User: The target is a HIT domain-containing protein from Planctomycetota.

Target sequence: MAEADCPLCQAIAAGYAADTLVWEFPHSLAILGPWQYYHGYCVLISKTHARELNRLPAKVRRDYLEEMSVLADAVESAFAPRKLNIESLGNVVPHLHWHLFPRYETDADHLKAVWLALDAAERDPARKTALQTGLTPREVTIARLQAALRERIGS

Starting binder: MRSFSAEEERAIRALLREIQEFLEENADDPSLDPGRVRTDFLILILGIGVDRAAAAFRRWRRRYLAR

Computed backbone of the complex, before any changes:
């Protein structure tokens, strides 16, 4: 897929609104994901148009991986999940991005990949809405993530 | 908080129906993970808006159907 036709490249260029943007790192953009039942679910989008980590220039790759680790630390500090599922997939849009799904014991399915629940919700509109909405307003979740990031990165 | 106009909300609902119909039409394809498909297009809607996300979905769908 050419960069001009890549929808994630277009999203980086347009920018995300305040109810979605978490943080802009030098090599990536952190946004709050659409499934906030998983409280604090973030997506980290590479600013570099690449399909694979191994195709990034070595310095960019190291910095991108560090940025993912810093975001993971912020999620852990802010929300104390039992586990963080960090997934690099890209089968639909093959531009590098990470899904960071926090997992909590209050989710009966926390031992399974989130995609099982999300796939099942395609046949259950009430469950789909519940998975999207979560219990916390997006702006509150973003503010907590931003505070945790400021502490780790400094002013 | 982000707000959508009534027009944008209608367009978003229409795109989500289009995606839903596609996923239902291909529900017996074990290589298709419907939650992952929806997730990626929700991420796009949040960033580039509904018109560009719809174009991206239709381009992706054409490639999927051609395989």
């Amino acid at each position: 897929m050419a960069e001009a036709d890549c929808p994630l490249c277009q999203a980086i260029a347009a920018g995300y609104a305040a109810d979605t943007l978490v943080w802009e790192f030098p090599h990536s953009l952190a946004i709050l994901g659409p499934w906030q039942y998983y409280h604090g679910y973030c997506v980290l989008i590479s600013k570099t148009h690449a399909r694979e980590l191994n195709r990034l220039p070595a310095k960019v790759r190291r910095d991108y991986l560090e940025e993912m680790s810093v975001l993971a630390d912020a999620v852990e500090s802010a929300f104390a999940p039992r586990k963080l599922n960090i997934e690099s997939l890209g089968n639909v849009v093959p531009h590098l991005h990470w899904h960071l799904f926090p997992r909590y014991e209050t989710d009966a399915d926390h031992l399974k990949a989130v995609w099982l629940a999300l796939d099942a919700a395609e046949r259950d509109p009430a469950r789909k809405t519940a998975l999207q909405t979560g219990l916390t307003p997006r702006e509150v979740t973003i503010a907590r993530l931003q505070a945790a990031l400021r502490e780790r990165i400094g002013s | 908080m982000r707000s959508f106009s009534a027009e944008e909300e209608r367009a978003i609902r229409a795109l989500l129906r289009e995606i839903q119909e596609f996923l239902e039409e291909n529900a017996d394809d074990p290589s298709l993970d419907p939650g992952r498909v929806r997730t990626d297009f929700l991420i796009l809607i949040l960033g580039i808006g509904v018109d560009r996300a719809a174009a991206a979905f239709r381009r992706w769908r054409r490639r999927y159907l051609a395989r």

Expert: All structures and outcomes here are computed by a model rather than measured.

User: Binder L42, in helix 2, rests against target P34 and W35. What does L42E do?

Expert: Predicted affinity is essentially unchanged. Glutamate keeps target P34 and trades W35 for a hydrogen bond to Q132, which may offset the lost packing. The starting binder remains the working design.

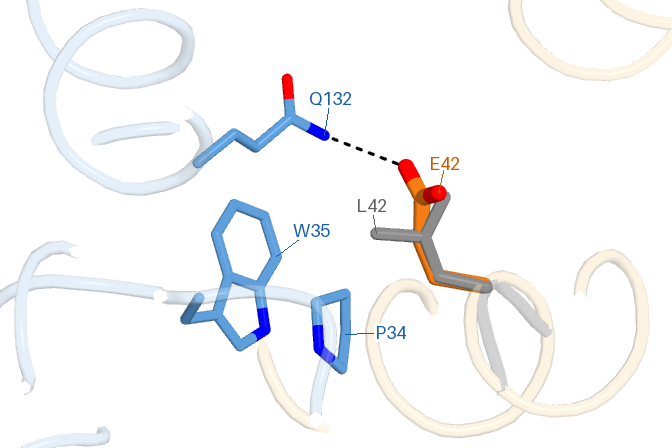
L42E beside target P34, W35 and Q132, with the old side chain gray, the new one orange and target residues blue. Only one of the repeated predictions is pictured each time, with dashes for its possible hydrogen bonds; the text follows the consensus of the predictions, so the two can differ.

User: V37 in helix 2 only grazes target V92. How about V37L?

Expert: By the model, it is about as likely to bind. Leucine reaches target V92, but binder D40 loses that contact, so the changes may cancel. V37 stays.

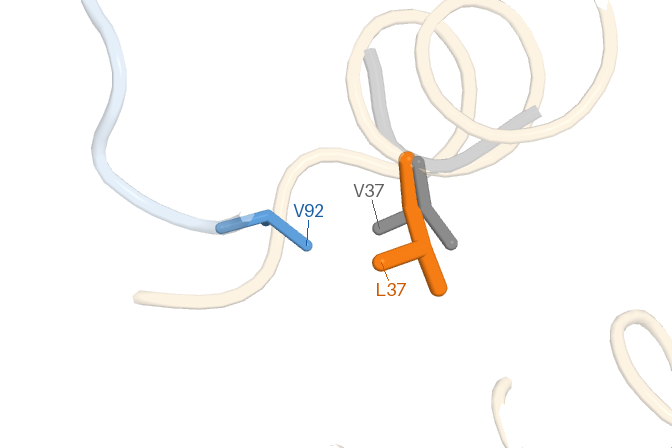
V37L with target V92.

User: In helix 2, R38 meets target W35 and K128 and forms a salt bridge with E122, while G47 skims A11 and A14 to Y16. What about R38D/G47H?

Expert: The pair is expected to reduce affinity sharply and is dropped. Aspartate pairs with target K128 but faces the like charge of E122. Histidine meets target I31 and I45, and binder I43 loses its backbone hydrogen bond to target Y16. Repulsion or crowding could be responsible.

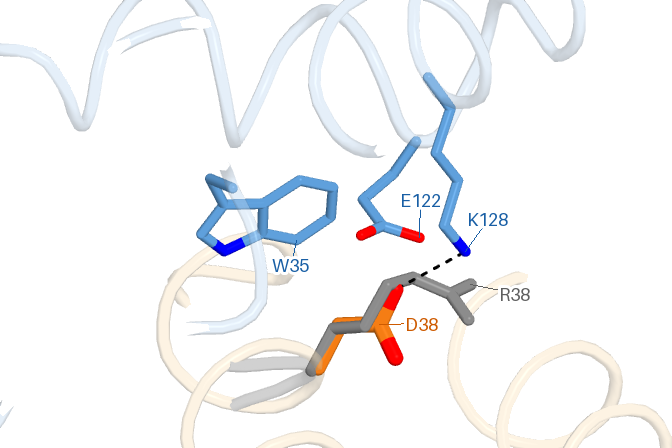
R38D with target W35, E122 and K128.

User: A56 in helix 3 sits against target P7. And A56I?

Expert: It is less likely to bind, by the model, so alanine stays. Isoleucine touches the same proline and adds no partner, suggesting little use for bulk here.

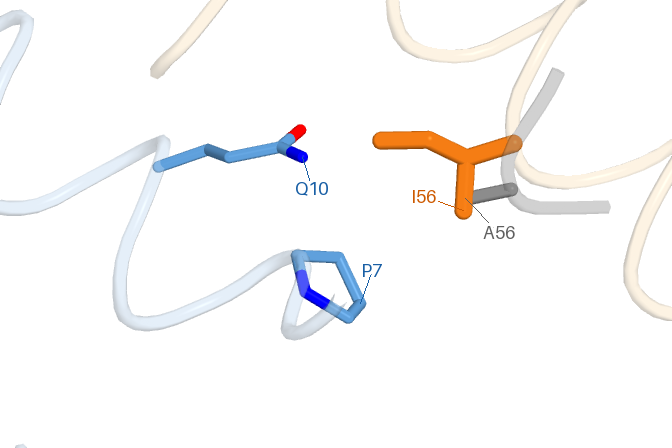
A56I with target P7 and Q10.

User: Q20 in helix 1 hydrogen-bonds to target K128 and the E122 backbone, and the G35 backbone in helix 2 bonds to D119. What happens with Q20R/G35K?

Expert: Expected affinity falls, and neither is kept. Lysine lies against target W115, L118 and D119, while arginine finds no stable partner. The lost hydrogen bonds may matter, though the two effects cannot be separated.

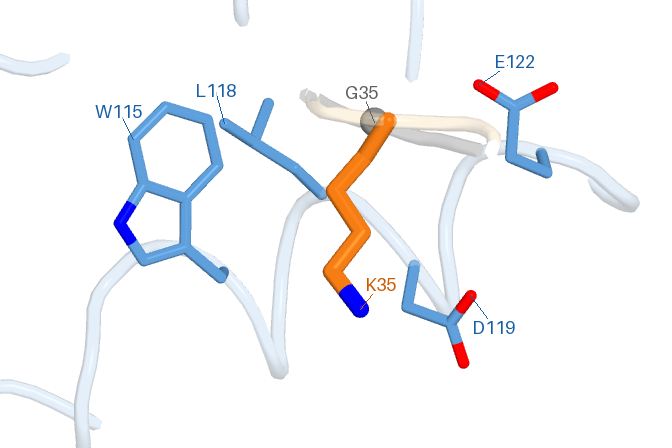
G35K with target W115, L118, D119 and E122.

User: What if that same Q20 changes along with L42, the neighbor of target P34 and W35, as Q20H/L42R?

Expert: The model finds binding less likely, so both are discarded. Histidine bonds to target E122, and arginine lies along P34, W35 and Q132. Binder R38 loses its packing against target W35 and K128, one possible cost.

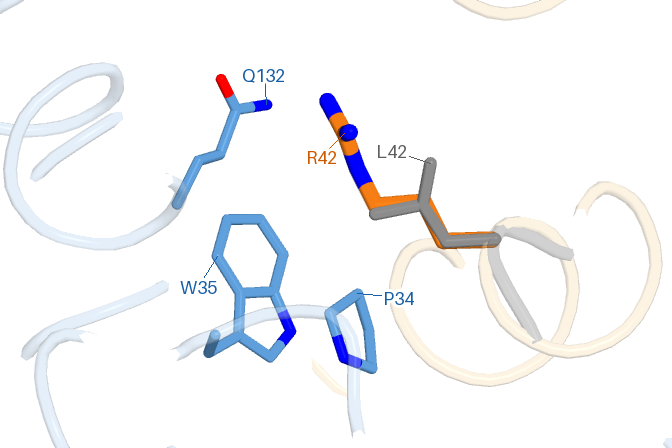
L42R with target P34, W35 and Q132.

User: R63 in helix 3 hardly reaches target M1. How does R63H fare?

Expert: It is expected to reduce affinity, and R63 stays. Histidine settles against target M1, but binder Q20, P34 and D40 each lose a contact while others form. This reshuffling offers no clear explanation.

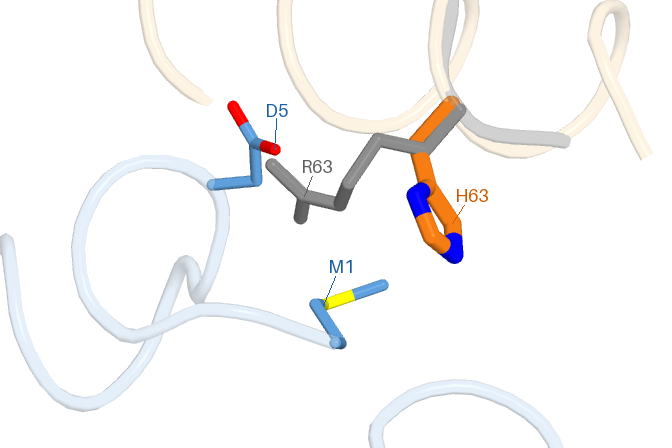
R63H with target M1 and D5, the old binder overlaid on the new pose.

User: In helix 2, V37 brushes target V92 and D40 rests on it. What of V37W/D40T?

Expert: This variant is less likely to bind, by the model, and is set aside. Both new side chains touch target V92, and the contacts do not account for the decline.

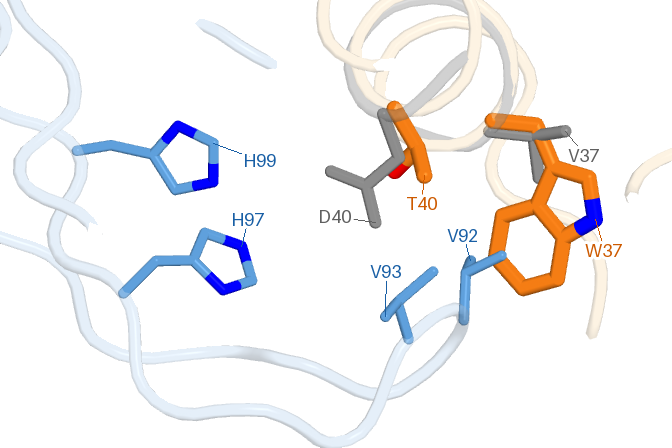
V37W/D40T with target V92, V93, H97 and H99.

User: Loop residue R2 touches target D19 and bonds to it through the backbone, and W60 in helix 3 covers V92. What does R2Y/W60P do?

Expert: Predicted affinity drops, so neither carries forward. Tyrosine hydrogen-bonds to target R138 instead, and proline makes no lasting contact. Removing a large aromatic group and putting proline in a helix are plausible costs, but R2Y may contribute.

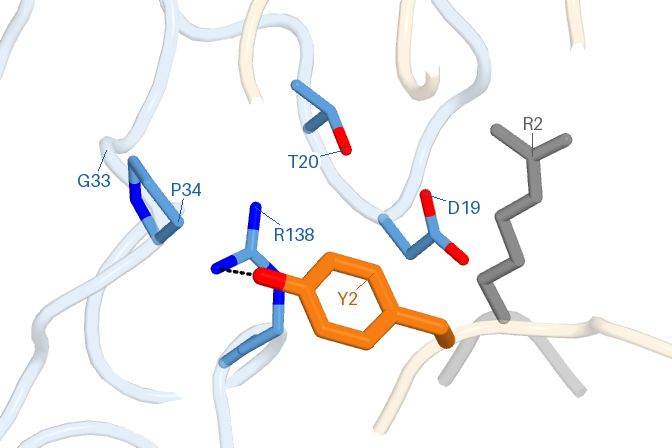
R2Y with target D19, T20 and R138, the old binder overlaid on the new pose.

User: I43 in helix 2 contacts target P34 and V43, with a backbone hydrogen bond to Y16. What about I43V?

Expert: The model makes it far less likely to bind, and isoleucine stays. Valine keeps target P34 and the hydrogen bond but no longer reaches V43. One carbon shorter, it probably leaves a hydrophobic recess underfilled.

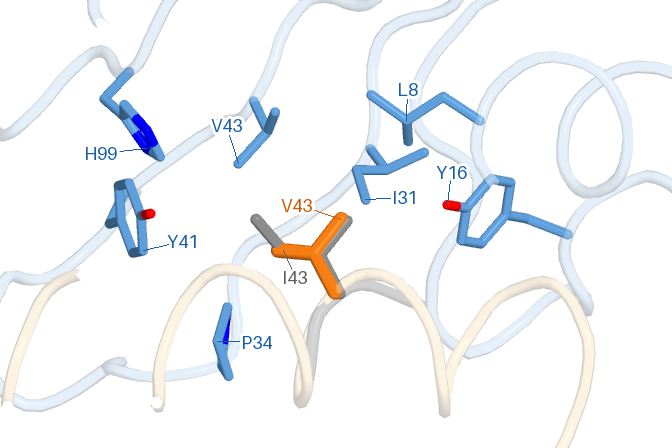
I43V with target Y16, I31, P34 and V43.

User: In helix 2, T39 hydrogen-bonds to target W35 and nestles against it and W115, while F41 touches V92. And T39Y/F41W?

Expert: A large reduction in affinity is expected, and the pair is dropped. The model cannot place this binder reliably, so its contacts are unknown. Either larger ring might obstruct the fit.

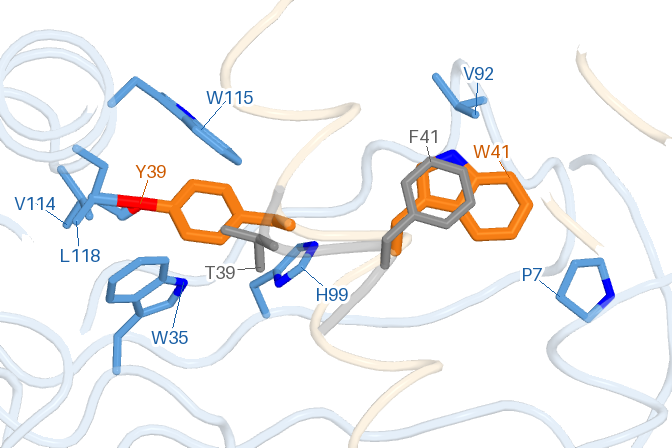
T39Y/F41W with target W35, V92 and W115.

User: What about T39Y alone, beside those two target tryptophans?

Expert: It too is much less likely to bind, by the model, again without a dependable pose. T39Y therefore suffices for the loss, probably because tyrosine overfills a space suited to threonine. T39 stays, and the effect of F41W remains unknown.

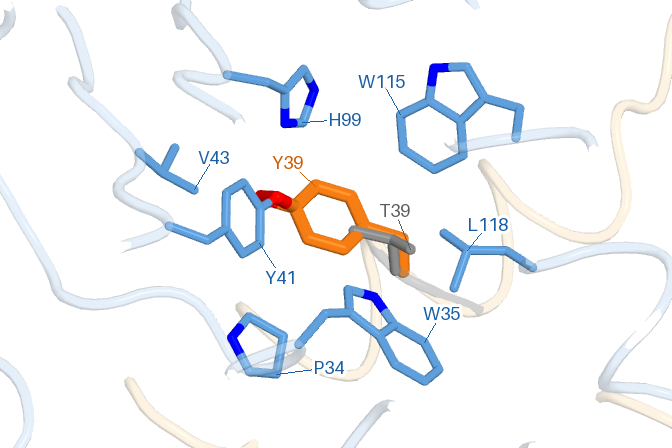
T39Y with target W35, Y41 and W115.

User: L44 in helix 2 lies on target P7 and L8, and G47 passes lightly over A11 and Y16. How does L44I/G47Y do?

Expert: Expected affinity falls steeply, and both are rejected. Isoleucine loses target L8, while tyrosine meets A11, Y16, L29, I31 and I45. As in the G47H variant, binder I43 loses its bond to target Y16. A ring at 47 may displace the helix, though neither variant isolates it.

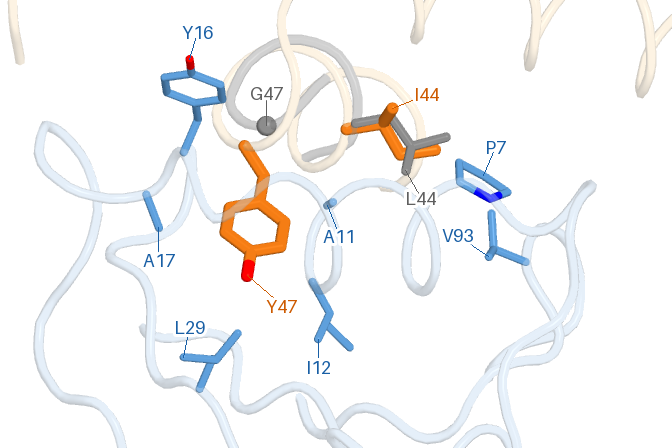
L44I/G47Y with target P7, A11, Y16 and L29.

User: In helix 2, binder P34 touches target D119 and E122, and D40 touches V92. What happens with P34A/D40L?

Expert: The pair is expected to enhance affinity and becomes the working design. Alanine retains target E122, and leucine contacts P7, L8 and V93. Binder I43 shifts from target V43 to I31 and gives up its Y16 bond, so that bond seems dispensable. Leucine plausibly suits this nonpolar patch better than a charge, but alanine may also help the helix.

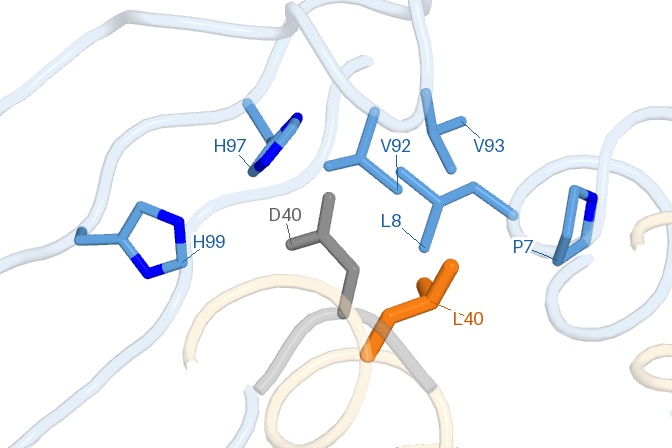
D40L with target P7, L8, V92 and V93.

User: I48 in helix 2 now rests on target A11 and A14. What about I48Q?

Expert: Binding is less likely than for the new working design, by the model, so I48 stays. Glutamine leaves both alanines for target Q10, probably sacrificing useful hydrophobic packing.

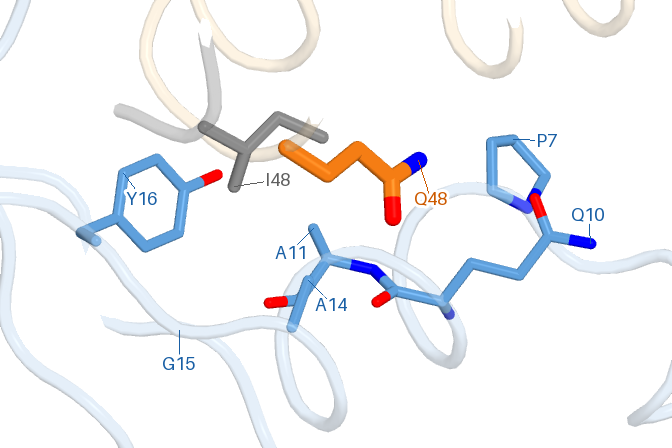
I48Q with target Q10, A11 and A14.

User: Loop residue R2 forms a salt bridge with target D19 in the working design. And R2L?

Expert: It is expected to reduce affinity, and arginine is retained. Leucine still touches target D19 but cannot pair with its charge, a likely reason for the decline.

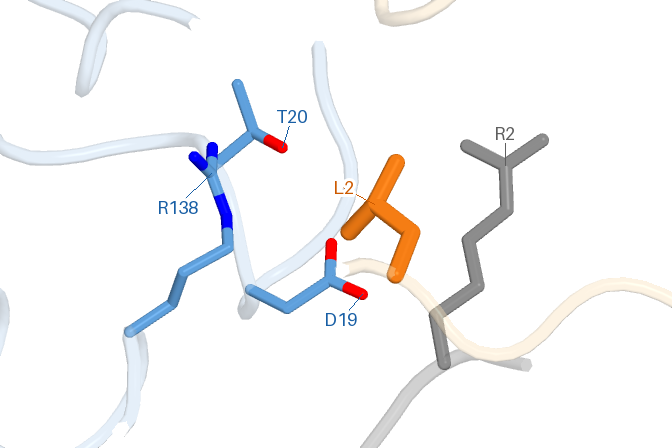
R2L with target D19, T20 and R138, the old binder overlaid on the new pose.

User: In helix 2, L42 contacts target P34, W35 and Q132, and L44 contacts P7 and A11. What does L42V/L44Q do?

Expert: The model rates binding far less likely and gives no trustworthy pose, so both leucines stay. Since L42E was tolerated earlier, a polar group at 44 is suspect, but the shorter, branched valine could also be responsible.

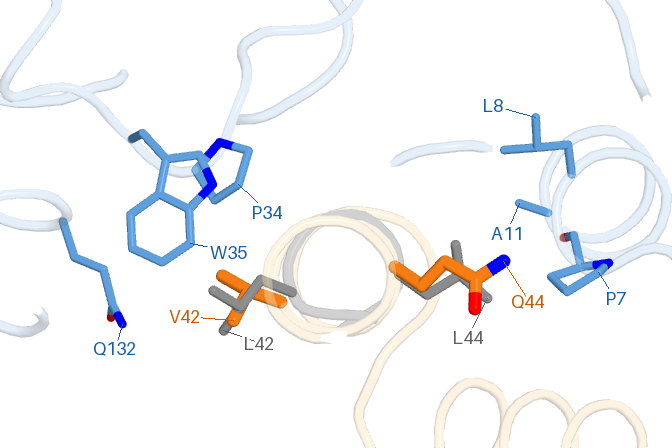
L42V/L44Q with target P7, A11, P34 and W35, the variant overlaid on the earlier design's pose.

User: R36 in helix 2 lies against target L89 and W115. How about R36E?

Expert: This substitution is expected to enhance affinity and joins the working design. Glutamate keeps target L89 and hydrogen-bonds to H97, H99 and the G90 backbone. A carboxylate can accept bonds from histidines and a backbone amide, which probably suits this site better than arginine's positive charge.

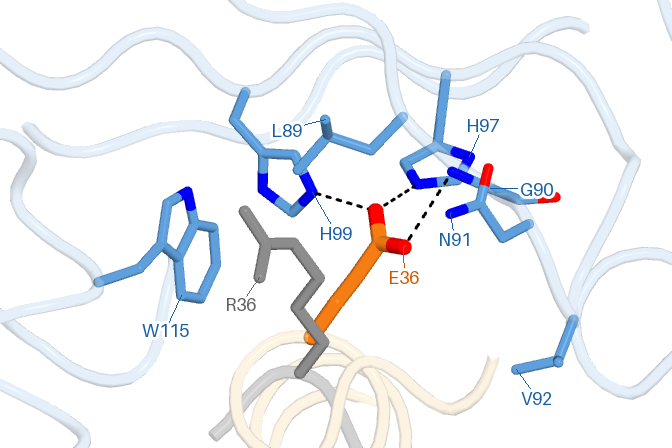
R36E with target L89, G90, H97 and H99.

User: Which design is best overall?

Expert: It is P34A/R36E/D40L, which the model finds far more likely to bind than the start, with a confidently predicted interface.

Final binder: MRSFSAEEERAIRALLREIQEFLEENADDPSLDAGEVRTLFLILILGIGVDRAAAAFRRWRRRYLAR

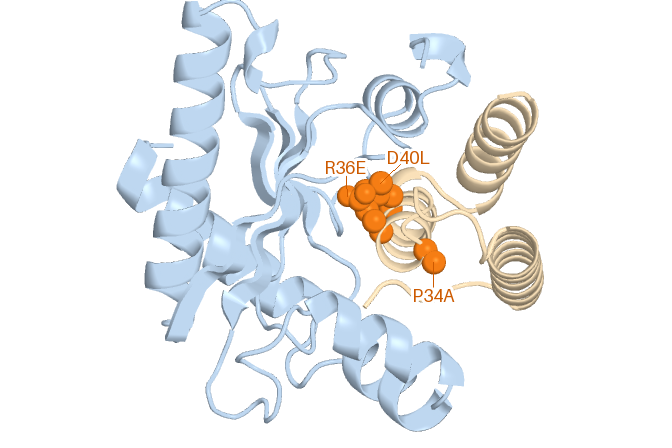
The final complex, with the target pale blue, the binder pale orange and side chains that differ from the start as orange spheres.

User: What does this target want from a binder?

Expert: The predictions favor an interface built on helix 2, with glutamate at 36 facing target H97 and H99, a small threonine at 39 beside W35, and a full-length isoleucine at 43 against P34 and V43. They favor leucine at 40 near target V93, together with alanine at 34, and hydrophobic L44 and I48 along the target helix bearing P7, A11 and A14. Binder R2 near target D19, a small A56 over P7, and, less certainly, R38 opposite E122 and W60 over V92 are worth keeping. Positions 37 and 42 allow some variation.

The predictions disfavor tyrosine at 39, a shorter side chain at 43, bulk at 56, glutamine at 48 and histidine at 63. Rings at 47 and a polar group at 44 also look risky, though they appear only alongside other substitutions.